Researcher: The target is a STAS/SEC14 domain-containing protein: MKFFREAEPDIFVATGQLITEQDGQDWVAEYDRLLARDRPMVVIAHAEDRPQPPAGKPMILWMKAHKADLGRLVKQTIYVVVDATERAEMERALPGRAKASPYPMALAASEAEAIAAARRNL

The starting design is a 66-residue minibinder: PELIELSEEQRDILPRLNIVFGPKEAKPVDPFLDKKIVDKEKYEKLKKFIKKVFKIDVDEIDRRAQ

Folding the sequences together gives this model.
């Protein structure tokens, strides 16, 4: 996969750059394959790897269309925020954002920490 | 100020923008997260921002969900 790496069974790290509309469509197709496994999973993303607007639109539309499956199968989404100052700001805002989110959200300081947290949520 | 009540679909899209584009790019959405009743003028400005920056028509998405 171009946009997902299975770091451990059912623990995926979102990777690659999301620049064009096609990138967003390809990301959606890959995520569809993850959901088709029909098993609980955790998705890890790096906060600095955010999509550009053309890629983000198909991702938003897809997430709205698959709300039920995402809520059922994605047990946690963990954002890696390496910068301590940015992470602290995000932590202060996290309770409000988590309440508005359709699935659980958490932060981690590193990918290794995120993977450890992911194991606890499976 | 004129207040309006957002539908569940209107409220649902906002955290998804935050999730997808990140807190920095989607920061103007933050005051509206977890809110049922909002200032109409401020919400109209937010919709224009979302369309300009993210190329997403929130009203079109809301209509499709109904």

Where do they meet?

Modeller: The binder's first helix lies against target M59, I60 and M63, a nonpolar patch flanked by K64 and K67. Other contacts reach the target's P51 loop and its stretch from R97 to Y103. All structures and outcomes here are computed, not measured.

Researcher: In that first helix, L17 touches target I60, and V20 touches target G56, M59 and I60. Is L17A/V20F expected to increase affinity?

Modeller: No, a decrease is expected. The variant cannot be placed reliably, so contacts don't reveal which change is responsible.

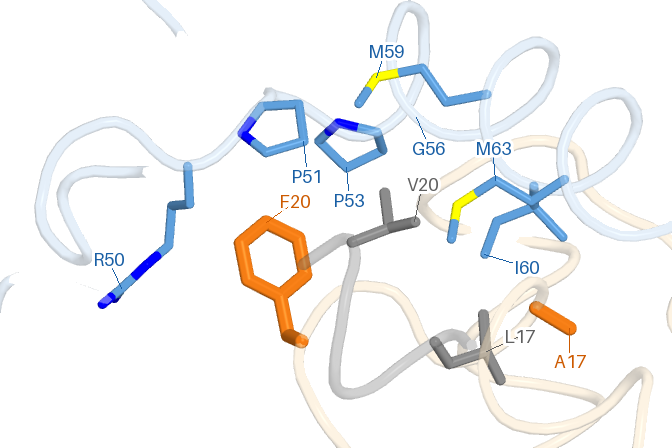
L17A/V20F laid onto the earlier pose near target M59 and I60, with old side chains gray, new ones orange and target residues blue. Here and below, any dashes link polar atoms that lie close in one sampled model; the text follows the consensus of the predictions, so the two can differ.

Researcher: With L17W alone, replacing that leucine against target I60, is the binder a weaker or stronger partner?

Modeller: Weaker, the prediction suggests, and its placement is uncertain. Tryptophan may be too bulky here.

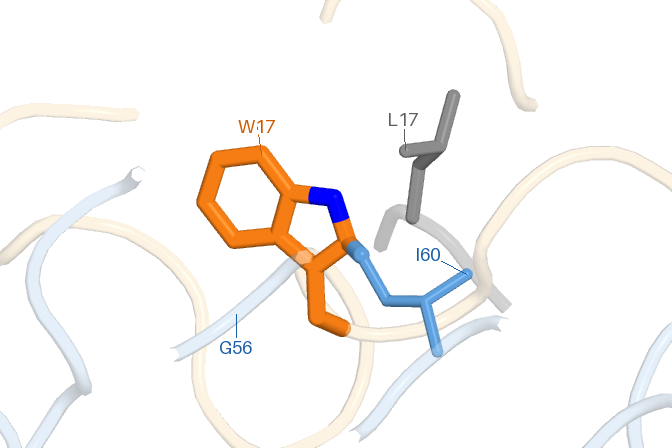
L17W beside target G56 and I60.

Researcher: Binder loop residue D34 only grazes target K99 and A100. What happens to affinity with D34W?

Modeller: Predicted affinity falls. No dependable pose emerges to explain why.

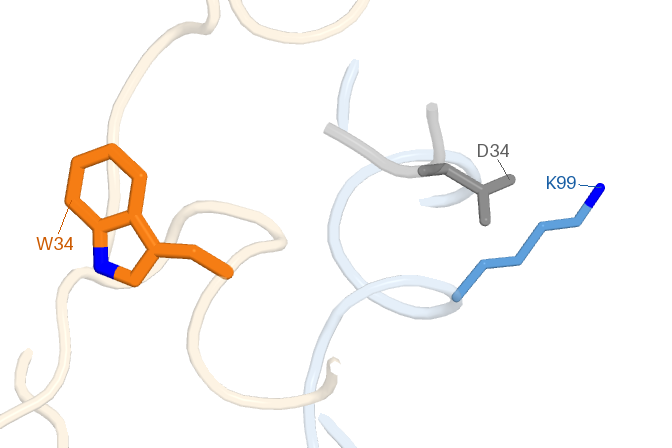
D34W laid onto the earlier pose, near target K99.

Researcher: Back at the leucine touching target I60, is L17M affinity-enhancing, reducing or neutral?

Modeller: Affinity-reducing, as modelled, again without a trustworthy pose. Even this similarly sized side chain fares worse, so leucine's branched shape may matter.

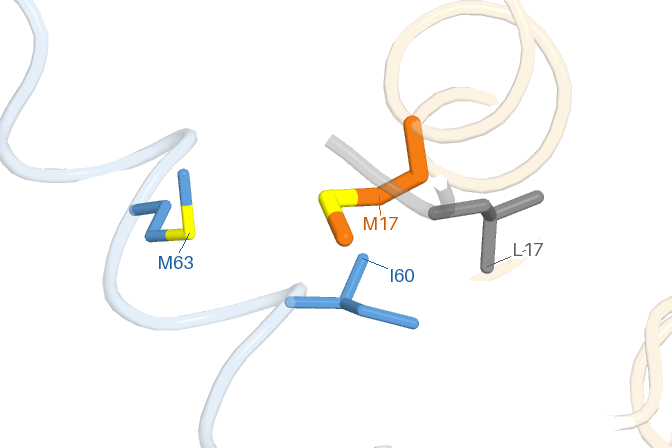
L17M beside target I60 and M63.

Researcher: R16, in the first helix, lies against target I60, M63 and K64, close to K67. Tell me whether R16I improves affinity.

Modeller: Yes, predicted affinity improves greatly, making this the best design so far. Isoleucine keeps those contacts and also meets target K67. It probably suits the nonpolar patch while removing repulsion between positive charges.

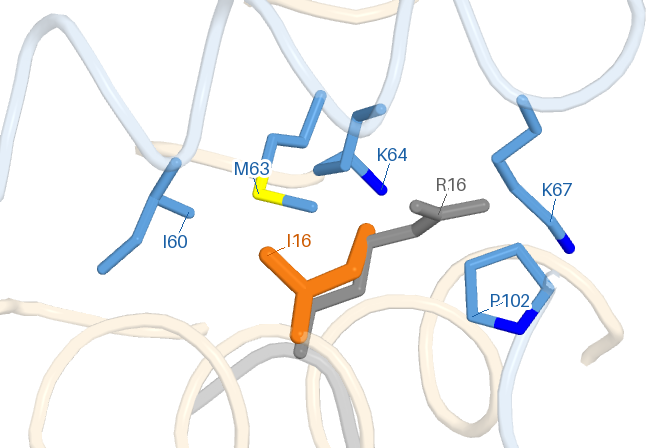
R16I among target I60, M63, K64 and K67.

Researcher: With I16 in place, V20 touches target M59 and I60, while binder A65, in the fourth helix, skims target K64. Does V20L/A65W disrupt association?

Modeller: Yes, severe disruption is predicted. L20 adds target M63 and W65 rests on target L61 and K64, but binder F21 leaves target G56. Leucine may displace its neighbour, though the two changes aren't separated.

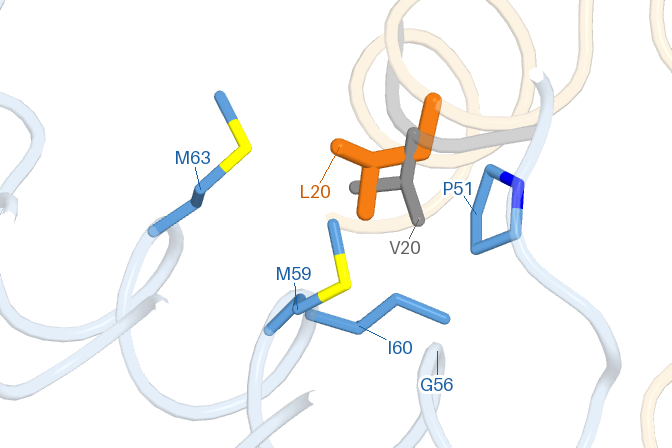
V20L near target M59, I60 and M63.

Researcher: In the first helix, D12 forms a salt bridge with target K67, and F21 nestles against target P51, P53, G56 and I60. Should D12W/F21V increase affinity?

Modeller: No, a large decrease is expected. W12 lies along target M63, K64 and K67, while V21 merely brushes target R50. Losing the salt bridge, the aromatic packing or both could explain it.

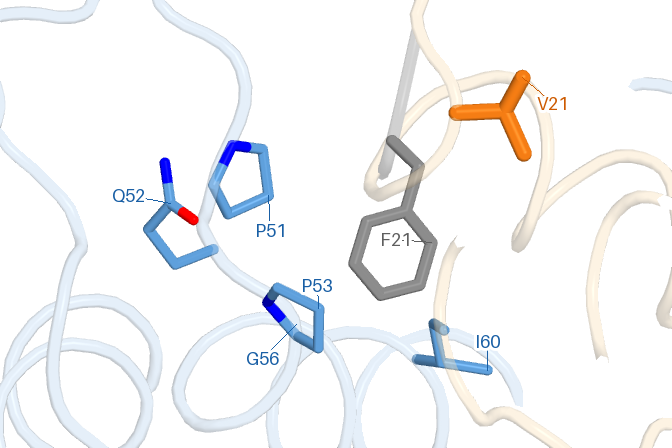
F21V near target P51, P53, G56 and I60.

Researcher: Binder A65 hardly reaches target K64. Does A65F make a weaker or stronger partner?

Modeller: Stronger, by prediction, so it is carried forward. F65 covers target L61, K64 and A65. Nearby, binder E60 now pairs with target K57, and binder R64 meets target L61. The ring plausibly seats the fourth helix more firmly.

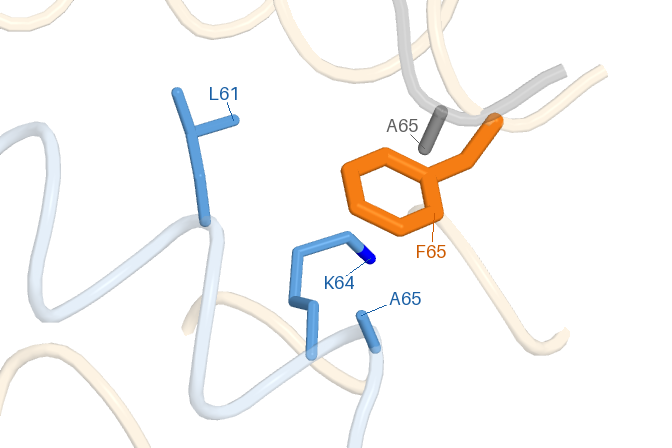
A65F against target L61, K64 and A65.

Researcher: That R64 touches target L61 but sits near the like-charged target K57. What does R64P do to affinity?

Modeller: Computed affinity falls sharply. P64 makes no lasting contact, binder E60 loses its salt bridge, and F65 leaves target L61 and K64. Proline probably distorts the helix, outweighing any relief from repulsion.

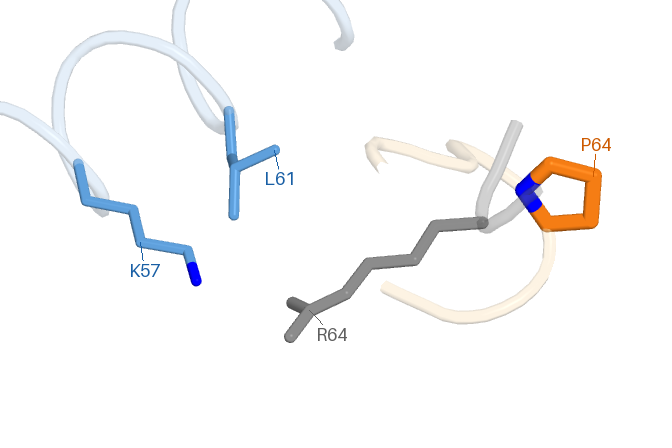
R64P near target K57 and L61.

Researcher: Binder V20 sits on target M59 and I60, and F21 on target P51, P53, G56 and I60. How would you categorise V20L/F21I?

Modeller: As strongly affinity-reducing in the prediction. L20 adds target M63, and I21 trades the ring's packing for a backbone hydrogen bond to target R50. Binder I19 slips off target M63 and P102. Both V20L variants fare badly, hinting at limited room, but neither isolates that change.

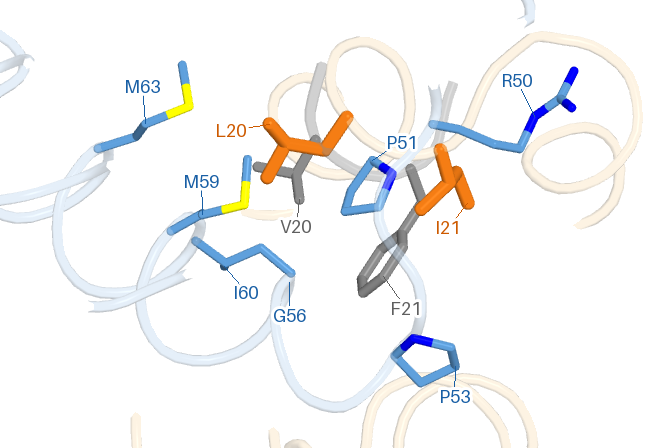
V20L/F21I near target R50, P51, M59 and I60.

Researcher: E9, in the first helix, has a salt bridge and a backbone hydrogen bond to target K64. Binder loop residue P23 touches target M90 and R97, with a backbone bond to the latter. Does E9S/P23A improve affinity?

Modeller: Yes, modelled affinity improves, and both changes stay. S9 keeps the backbone bond and swaps the salt bridge for a hydrogen bond. A23 retains both interactions with target R97, though not the M90 contact. Alanine may let the loop relax, but the contacts don't clearly explain the gain.

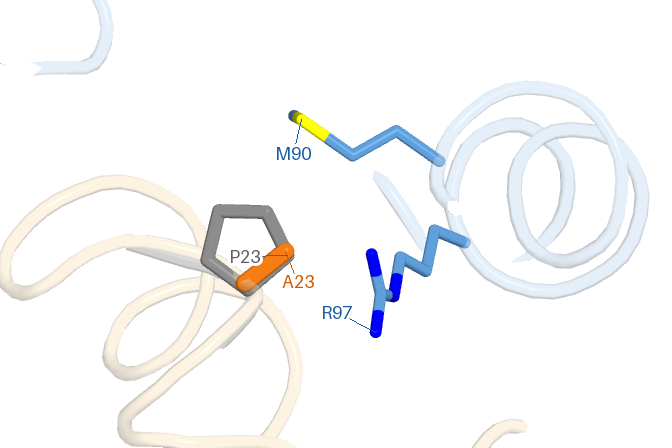
P23A beside target M90 and R97.

Researcher: Binder loop residue I56 touches target K57 and I60, and E60, in the fourth helix, pairs with that lysine. Does I56M/E60K disrupt association?

Modeller: Yes, predicted association suffers greatly. M56 keeps only target I60, and K60 finds no stable partner. Putting a positive charge where an acid met target K57 is a likely cost, though methionine may contribute.

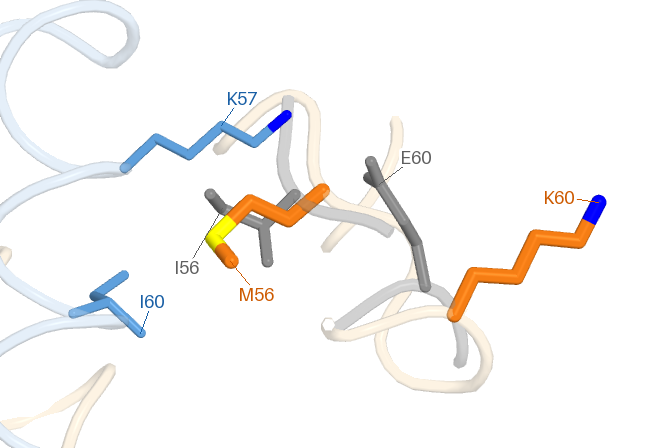
I56M/E60K near target K57 and I60.

Researcher: I19, in the first helix, contacts target M63, P102 and Y103, while I56 rests on target K57 and I60. Is I19L/I56W expected to raise affinity?

Modeller: No, a steep drop is expected. With no reliable pose, the cause remains unclear.

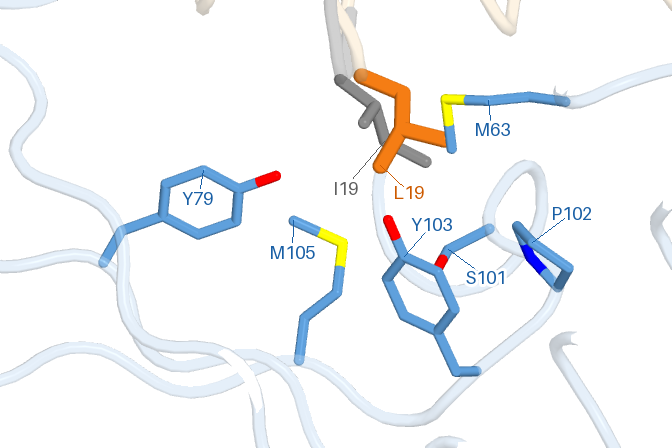
I19L among target M63, P102 and Y103.

Researcher: N18, in the first helix, only grazes target R97, which binder A23 holds through packing and a backbone bond. Is N18E/A23P a weaker or stronger partner?

Modeller: Much weaker, it appears from the prediction. E18 just brushes target A93, and P23 has no persistent contact. Proline reached target R97 in earlier designs, so its return alone may not explain this.

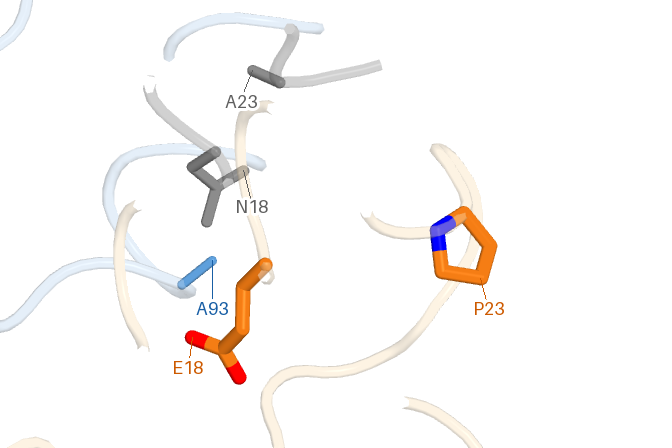
N18E/A23P near target A93, with the old binder laid onto the new pose.

Researcher: Binder loop residue L33 leans on target R97 and A100, and F65 on target L61, K64 and A65. What happens with L33I/F65M?

Modeller: Predicted affinity falls steeply. I33 makes only glancing contacts, and M65 misses target L61. Both remain nonpolar, which suggests that shape and reach matter.

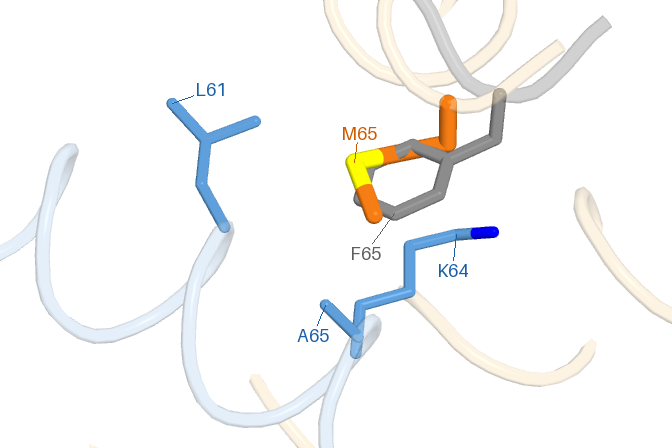
F65M beside target L61, K64 and A65.

Researcher: Binder F21 contacts target P51, P53, G56 and I60, while F54, in the third helix, skims P53. How would you classify F21Y/F54L?

Modeller: Strongly affinity-reducing, as computed. The binder shifts, Y21 keeps only target P51, and L54 still scarcely meets target P53. Tyrosine's hydroxyl may fit poorly in this nonpolar spot, or L54 may alter the binder's own packing.

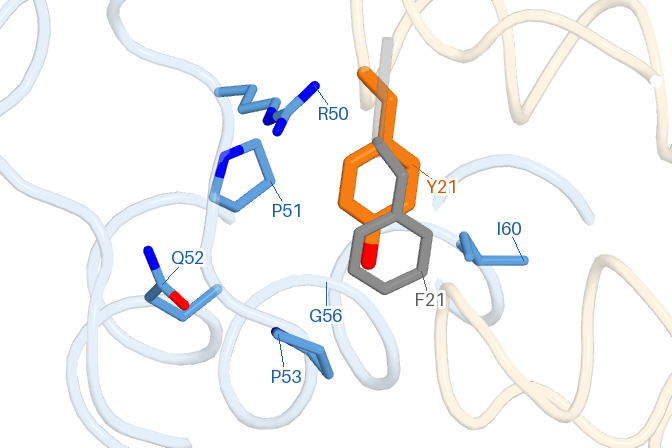
F21Y near target P51, P53, G56 and I60.

Researcher: P15, in the first helix, touches target A100, and binder D34 now forms a salt bridge with target K99. Tell me whether P15A/D34N improves affinity.

Modeller: Yes, predicted affinity improves, and both are kept. A15 still touches target A100. N34 gives up the salt bridge, but hydrogen-bonds to the backbone of target G96 and A100 and rests against K99 and A100. Its amide can donate bonds that aspartate cannot, and alanine favours helices, so either change could help.

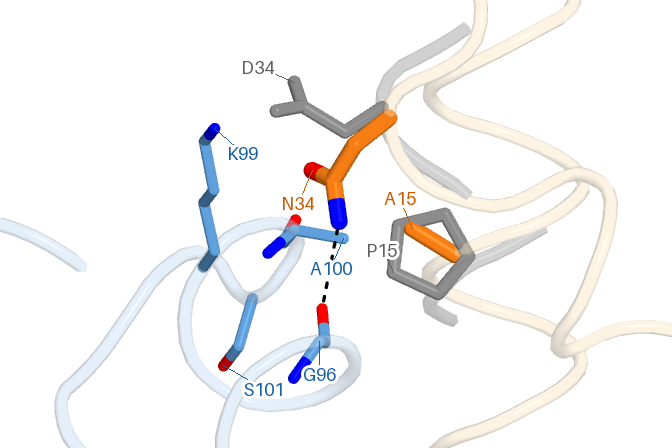
P15A/D34N near target G96, K99 and A100.

Researcher: Which design is best overall?

Modeller: The one carrying E9S/P15A/R16I/P23A/D34N/A65F, predicted to bind far better than the start: PELIELSESQRDILAILNIVFGAKEAKPVDPFLNKKIVDKEKYEKLKKFIKKVFKIDVDEIDRRFQ

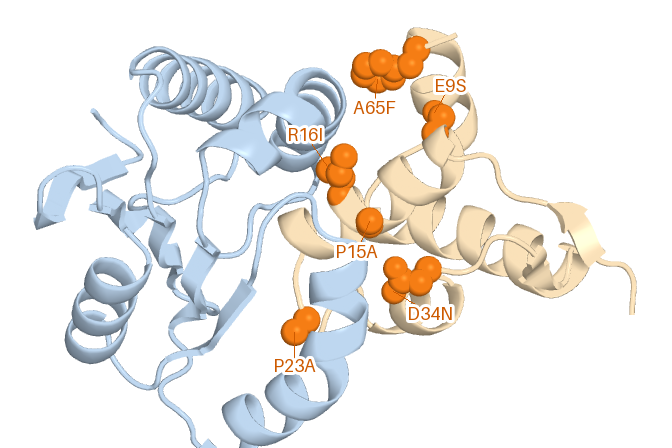
The final complex, target pale blue and binder pale orange, with side chains that differ from the start as orange spheres.

Researcher: What does this target want from a binder?

Modeller: The predictions favour closely fitted nonpolar side chains over target M59, I60 and M63, supplied by binder I16, L17, I19 and V20. They also favour phenylalanine at binder position 21, by target P51 and P53, and at 65, by target L61. Only R16I and A65F show their benefits as single changes.

Around that core, the favoured design pairs binder D12, D30 and E60 with target K67, R97 and K57, respectively. It has hydrogen-bonding side chains at 9 and 34, alanines at 15 and 23, and nonpolar loop contacts from L33 and I56.

The predictions argue against arginine at binder position 16, replacing L17, tryptophan at 34 and proline at 64. Less certainly, since these came in paired changes, they disfavour enlarging V20, replacing F21 and reversing the charge of E60.